The target is a sulfotransferase family protein from Desulfuromonas.

Target sequence: MITFFSHIPKAGGTTLKQIFYKAFGQQGCIKVWPNFGADVDVEGFKGLEESSFREISAVVGHLPVGSFMENRFGESLFEKGVVDIITSVRHPFERIVSLYNYLYYNAEHPHHEEMKKTPLGNFVKYQPGNYQFEYLKTDCFDSPKKILEKFKVFSMENSIDGFKEYFAEKHNLIMGNVEVQNTSKTHAGAGRLFKVEDIPKEILLELEKKHEIDLELYEGAKK

Starting minibinder: MRYLEYVDKVLKNEKLTEEEAAFIASFLAQFLGSEERAREQLDRVLEAGRKGNERKVWDLLWFP

Here is the predicted structure of the unmutated complex.
């Protein structure tokens, strides 16, 4: 049994990945991150050979589900029922505002200076619609309903408890307390974090339409 | 704003000028630590834009 944590950016994954490392050790996980002590990036994952899937318990990181399926051995294991897909999703506006806060307050980030010059409303309008749905969809799982029926999808606010329950049931592991991490707040220090309420009201209807599938996905995950 | 405007051109499959492409690549070079790698990544960004894959365009830019 392999557990694939598809870690959607800004949907709470930093805390959740530590659960996997405690459960399986770092060597028990294939780690997929661009440029962060990972084993491979997304393109490198697609080229992994069958031997890479032996003696591992998890695939963890910034890897879209469709990209996982582009590896024929990963896809074959999923078709055989050997792979569980688990993820955390966030309210789409909260996710985008979280990304803005991270870029706005992180002085070390290459985009920090440009973000300081970018009003929140403009930033939000340029973000891709239904980002989280696009992260999880495949040819076979092309709707929130199909994704929610086949994958273990938790809302961010329920994700720690949901992941602990999954590990207790599937791996017979009782996870202890997990420290919640909030990197946007860490970078802001005493500065005020932007909130969804700061989005200009005149663009809200447009945004709701642009992100309507992510809204359906998030609401479905909350159940 | 200038960065977002240039990326919007990519998403609309509009051709970037050399100056606009260099501006985007300068940010990629800061992430990747190499002008060569930044140009390779920009090529992937432009290809994703031609295929209409908006999520991938942003992933290659924000999380290279």

All structures and outcomes here were computed by a structure prediction model, and none was tested experimentally.

## Leu4Ile/Trp62Ile/Phe63Ile

In the starting binder, Leu4 touched the target's Tyr126, Trp62 its Leu103, His111 and Phe123, and Phe63 its Pro9. Once all three became isoleucine, the predicted interaction weakened. The model could no longer place the binder reliably. Losing two aromatic side chains may have left gaps, though no single mutation could be blamed.

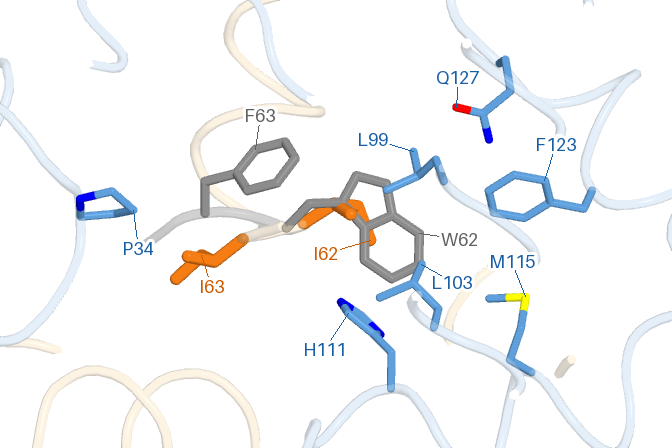
Trp62Ile/Phe63Ile near the target's Leu103, His111 and Phe123, with old side chains gray, new ones orange and target residues blue. Throughout, dashed lines are the polar contacts of just the one model drawn; the text goes by what most predictions agree on, which may be fewer bonds.

## Phe63His

Phe63, in the binder's tail, rested against the target's Pro9. Compared with the baseline, still the starting design, Phe63His produced far looser predicted binding. No dependable pose emerged. Histidine is aromatic but smaller and more polar, so this spot may need a greasy ring.

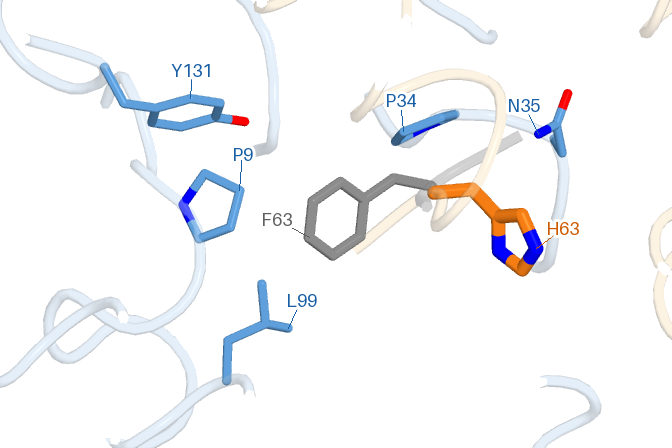
Phe63His with the target's Pro9, Pro34, Asn35, Leu99 and Tyr131.

## Leu4Val/Arg37Lys/Lys56Arg

The binder's Leu4 touched the target's Tyr126, Arg37 had no steady partner, and Lys56 lay near the target's similarly charged Lys46. Modeling suggested that this variant lost much of its affinity. Its placement became uncertain. Valine may have been too short to reach Tyr126, but the other mutations clouded the cause.

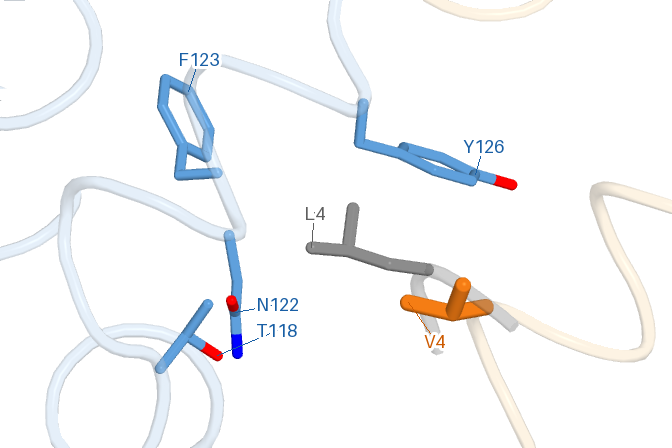
Leu4Val beside the target's Asn122, Phe123 and Tyr126.

## Arg37Phe/Phe63Asp

The binder's Arg37 made no lasting contact, while Phe63 met the target's Pro9. The pair of mutations was expected to lower affinity sharply. The model found no convincing arrangement. A charged aspartate at 63 would suit a nonpolar site poorly, consistent with the histidine result, though Arg37Phe may have contributed.

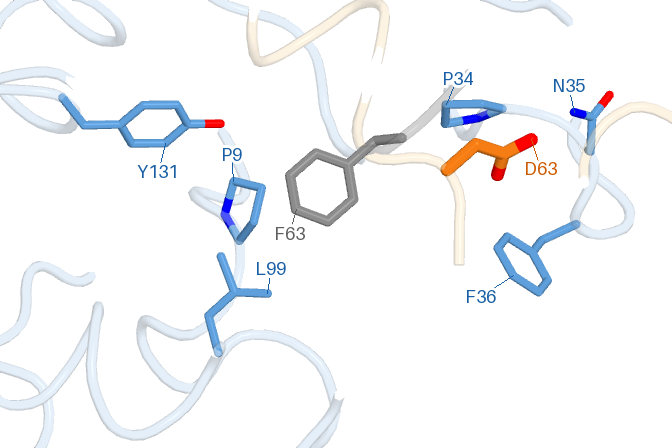
Phe63Asp, overlaid on the earlier pose, near the target's Pro9, Phe36 and Leu99.

## Gln30Glu

Gln30, on the binder's second helix, lay against the target's Pro110. With Gln30Glu introduced, the predicted interaction persisted essentially unaltered, and the baseline stayed. Glutamate kept the contact, probably because it has nearly the same shape. The binder's Lys56 also moved away from the target's Lys46, without evident benefit.

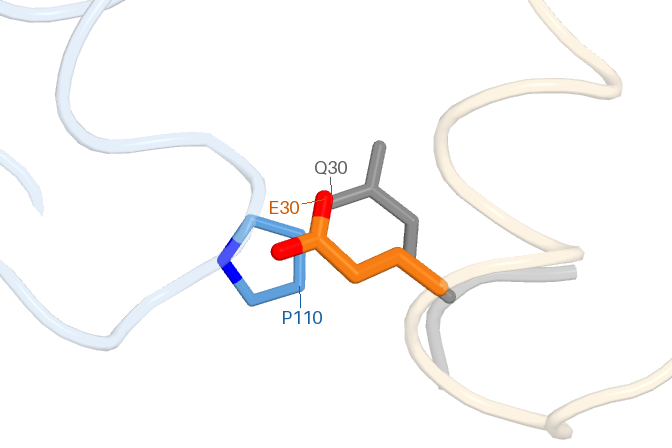
Gln30Glu next to the target's Pro110.

## Lys56Glu

The binder's Lys56 sat close to another positive charge, the target's Lys46. Against the baseline, Lys56Glu gave looser predicted binding. The pose became unreliable, although reversing the charge might have created a salt bridge. The contacts did not explain the loss.

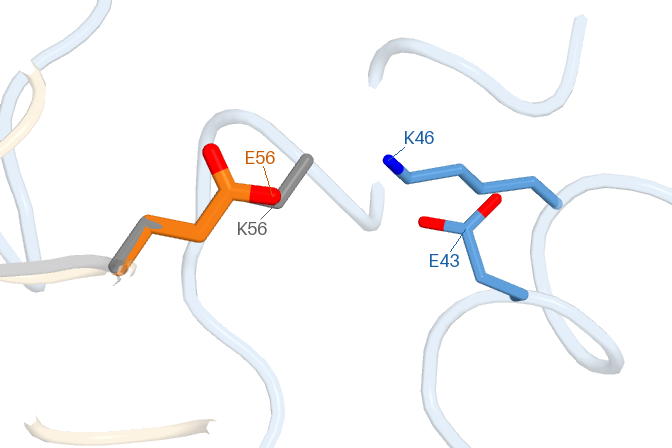
Lys56Glu with the target's Glu43 and Lys46.

## Arg55Gly

Arg55, on the binder's fourth helix, nestled against the target's Pro64, Tyr131, Glu134 and Tyr135. Modeling suggested that Arg55Gly cost the binder a great deal of affinity. No well-defined complex remained. Glycine removes the whole side chain and tends to destabilize helices, and either effect could have mattered.

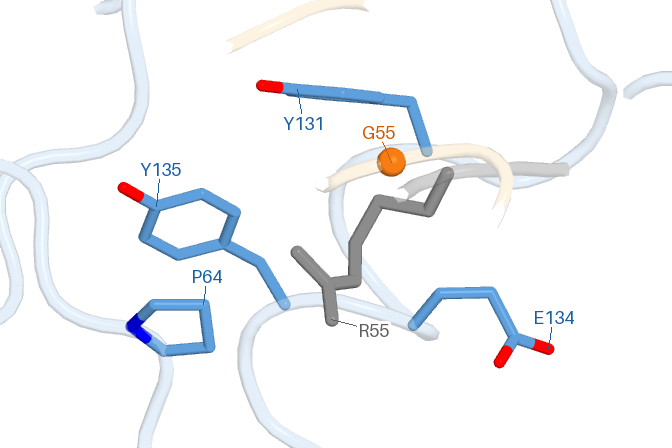
Arg55Gly facing the target's Pro64, Tyr131, Glu134 and Tyr135.

## Arg55Tyr

Next, tyrosine replaced the same arginine beside the target's Pro64, Tyr131, Glu134 and Tyr135. Arg55Tyr was expected to lower affinity drastically. Again the binder had no settled position. Bulk alone was apparently insufficient: the site may favor a long, flexible, positive side chain that can lie along tyrosine rings near a glutamate.

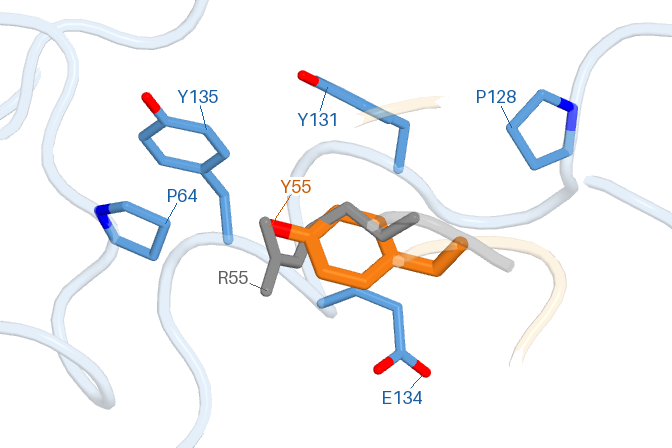
Arg55Tyr among the target's Pro64, Pro128, Tyr131, Glu134 and Tyr135.

## Phe23His

The binder's Phe23 only grazed the target's Glu114. After Phe23His, the modeled interaction held at about the same strength, and the mutation was not kept. His23 had no steady partner, suggesting a peripheral position.

Other contacts shifted: the binder's Trp58 reached the target's Gln127, while Trp62 left the target's Phe123 and Phe63 left its Pro9. The Pro9 contact alone therefore seemed unlikely to explain the sensitivity at position 63.

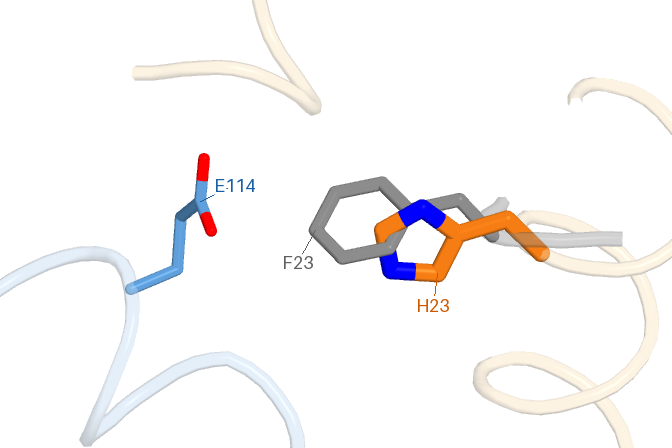
Phe23His near the target's Glu114.

## Phe31Val/Arg37Pro/Leu61Ile

The binder's Phe31 covered the target's His109, Pro110 and His111, Arg37 had no regular contact, and Leu61 brushed His111. Relative to the baseline, this variant produced looser predicted binding.

Val31 retained only Pro110, Pro37 found no partner, and Ile61 made a backbone hydrogen bond to His111. Despite new contacts elsewhere, the binder's Tyr3 lost the target's His111 and Phe27 lost its Pro110. Thinner packing on this loop, or a proline straining the binder's third helix, could have been responsible.

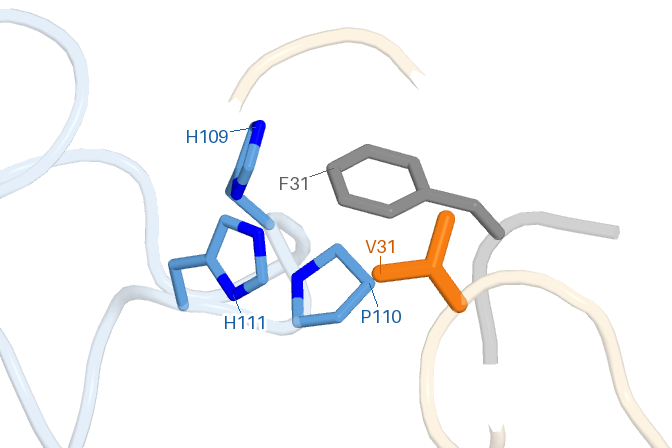
Phe31Val against the target's His109, Pro110 and His111.

## Tyr3Arg/Phe27Tyr/Lys56Arg

The binder's Tyr3 touched the target's His111 and Glu114, Phe27 touched Pro110 and His111, and Lys56 neighbored Lys46. Modeling suggested a large loss of affinity upon these mutations. The binding mode became uncertain. Making both contacts with His111 more polar may have disrupted packing, though Lys56Arg could not be excluded.

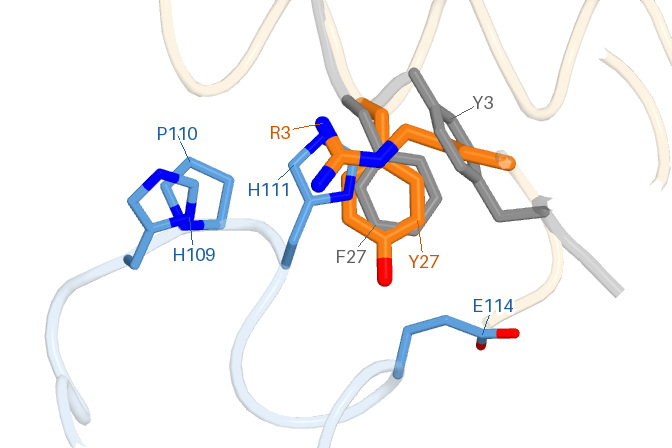
Phe27Tyr/Tyr3Arg, overlaid on the earlier pose, with the target's His109, Pro110, His111 and Glu114.

## Phe31Met

The binder's Phe31 spanned the target's His109, Pro110 and His111. Phe31Met was expected to raise affinity, and it became the new baseline.

Met31 touched only Pro110, while the binder's Leu4 gained the target's Phe123. Valine had also kept only Pro110, so shedding the histidine contacts was not an explanation in itself. Methionine's length and flexibility may have let the binder settle more comfortably.

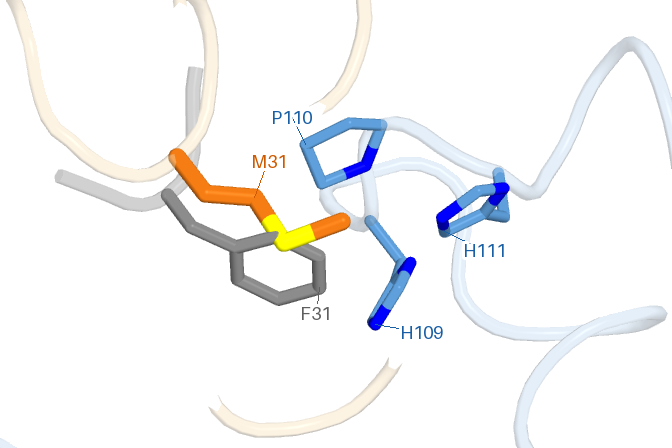
Phe31Met beside the target's His109, Pro110 and His111.

## Gln30Ala/Glu54Asp/Trp62Phe

The binder's Gln30 met the target's Pro110 and Glu54 its Pro128, while Trp62 lay against Leu103 and His111. Once these mutations joined Phe31Met, the predicted interaction strengthened, and all three were carried forward.

Ala30 kept Pro110, Asp54 only skimmed Pro128, and Phe62 held Leu103 and His111. The binder's Trp58 gained the target's Leu99, Phe123 and Gln127. A smaller ring at 62 may have made room for it, but no mutation was isolated.

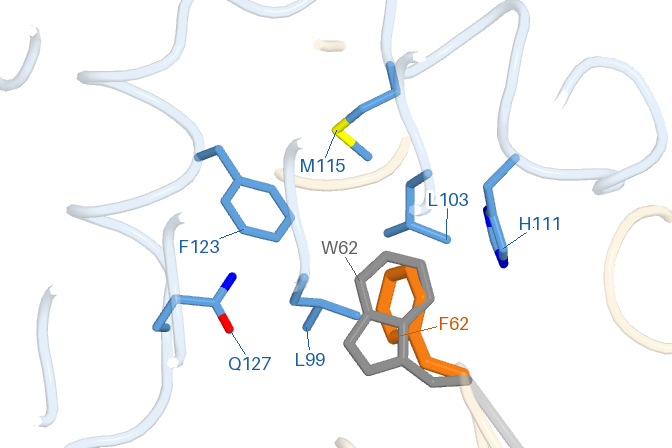
Trp62Phe with the target's Leu99, Leu103, His111 and Phe123.

## Met1Glu/Lys56Gln

The binder's Met1 hydrogen-bonded through the backbone to the target's Glu114 and Thr118 and leaned on Thr118, Asn122 and Tyr126. Lys56 remained near the target's Lys46. Compared with the updated baseline, this pair gave looser predicted binding and was dropped.

Glu1 preserved the backbone bonds and added a hydrogen bond to Asn122, but lost the packing. Gln56 removed the like-charge pairing and had no steady partner. Methionine's nonpolar surface may have been worth more than the new bond, although Lys56 may also have mattered.

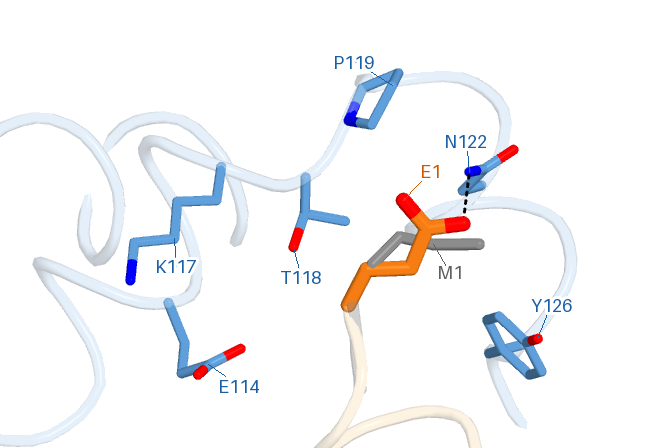
Met1Glu near the target's Glu114, Thr118, Asn122 and Tyr126.

## Tyr3Asn/Leu4Ala/Leu61Lys

The binder's Tyr3 contacted the target's His111 and Glu114, Leu4 contacted Phe123 and Tyr126, and Leu61 lightly touched His111. Modeling suggested that the variant lost affinity steeply. It had no trustworthy pose. Shrinking two neighboring side chains probably stripped packing from the first helix, though the added lysine could also have hurt.

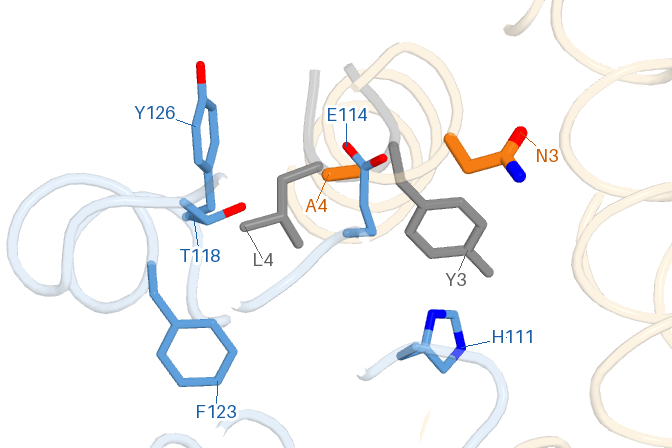
Tyr3Asn/Leu4Ala, overlaid on the earlier pose, with the target's His111, Glu114, Phe123 and Tyr126.

## Leu11Tyr/Arg37Lys

The binder's Leu11 scarcely reached the target's Tyr126, and Arg37 had no stable contact. Leu11Tyr/Arg37Lys was expected to raise affinity, and both mutations were kept.

Tyr11 hydrogen-bonded to the backbone of Tyr126, while Lys37 remained unpartnered. The binder's Asp54 settled against the target's Pro128, and Phe63 lost a contact with the target's Trp33. Tyrosine's reach and hydroxyl offered the likeliest explanation, though it was never tried alone.

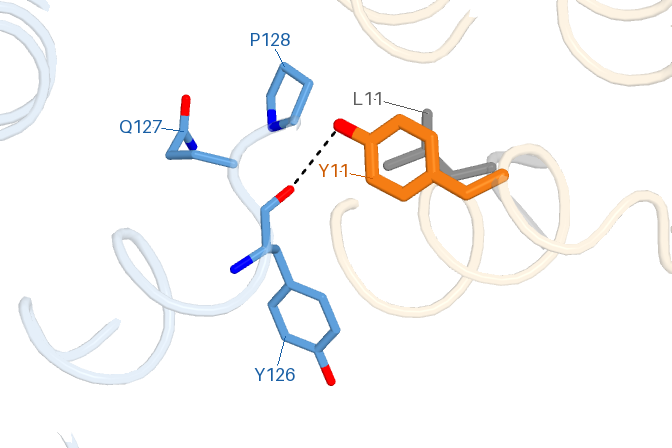
Leu11Tyr beside the target's Tyr126, Gln127 and Pro128.

## What the predictions favor

The best design carried Leu11Tyr/Gln30Ala/Phe31Met/Arg37Lys/Glu54Asp/Trp62Phe. It had a confidently modeled interface and was predicted to bind far better than the start.

Final sequence: MRYLEYVDKVYKNEKLTEEEAAFIASFLAAMLGSEEKAREQLDRVLEAGRKGNDRKVWDLLFFP

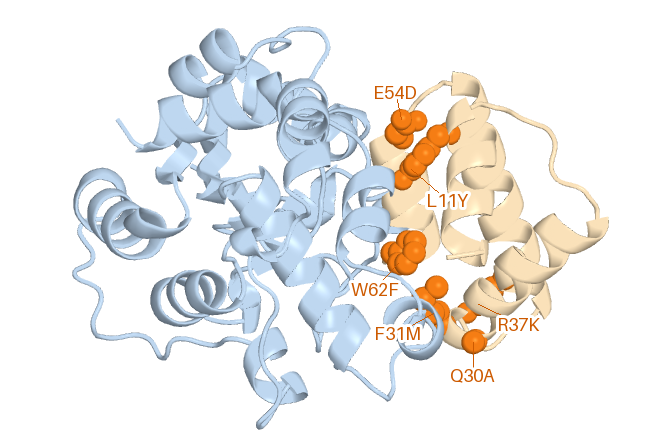
The final complex, with the target pale blue, the binder pale orange and side chains that differ from the start as orange spheres.

On the binder's first helix and the tip before it, the predictions favored Met1, Tyr3 and Leu4 packing along the target's surface from His111 to Tyr126, with Tyr11 reaching the Tyr126 backbone. On the second helix, they favored Phe27 and a flexible Met31 against the target's Pro110, while position 30 accepted alanine, glutamine or glutamate.

At the binder's other end, the clearest preferences were for Arg55 beside the target's Tyr131, Glu134 and Tyr135, and for a nonpolar ring at 63. The best design also placed Trp58 and Phe62 on the target's Leu99, Leu103, His111 and Phe123, with Asp59 hydrogen-bonded to its Tyr131, although 58 and 59 were never varied.

The predictions argued against replacing Arg55, making position 63 polar or, less certainly, shrinking Tyr3 and Leu4. They also gave no support to changing Lys56, despite the like charge beside it on the target.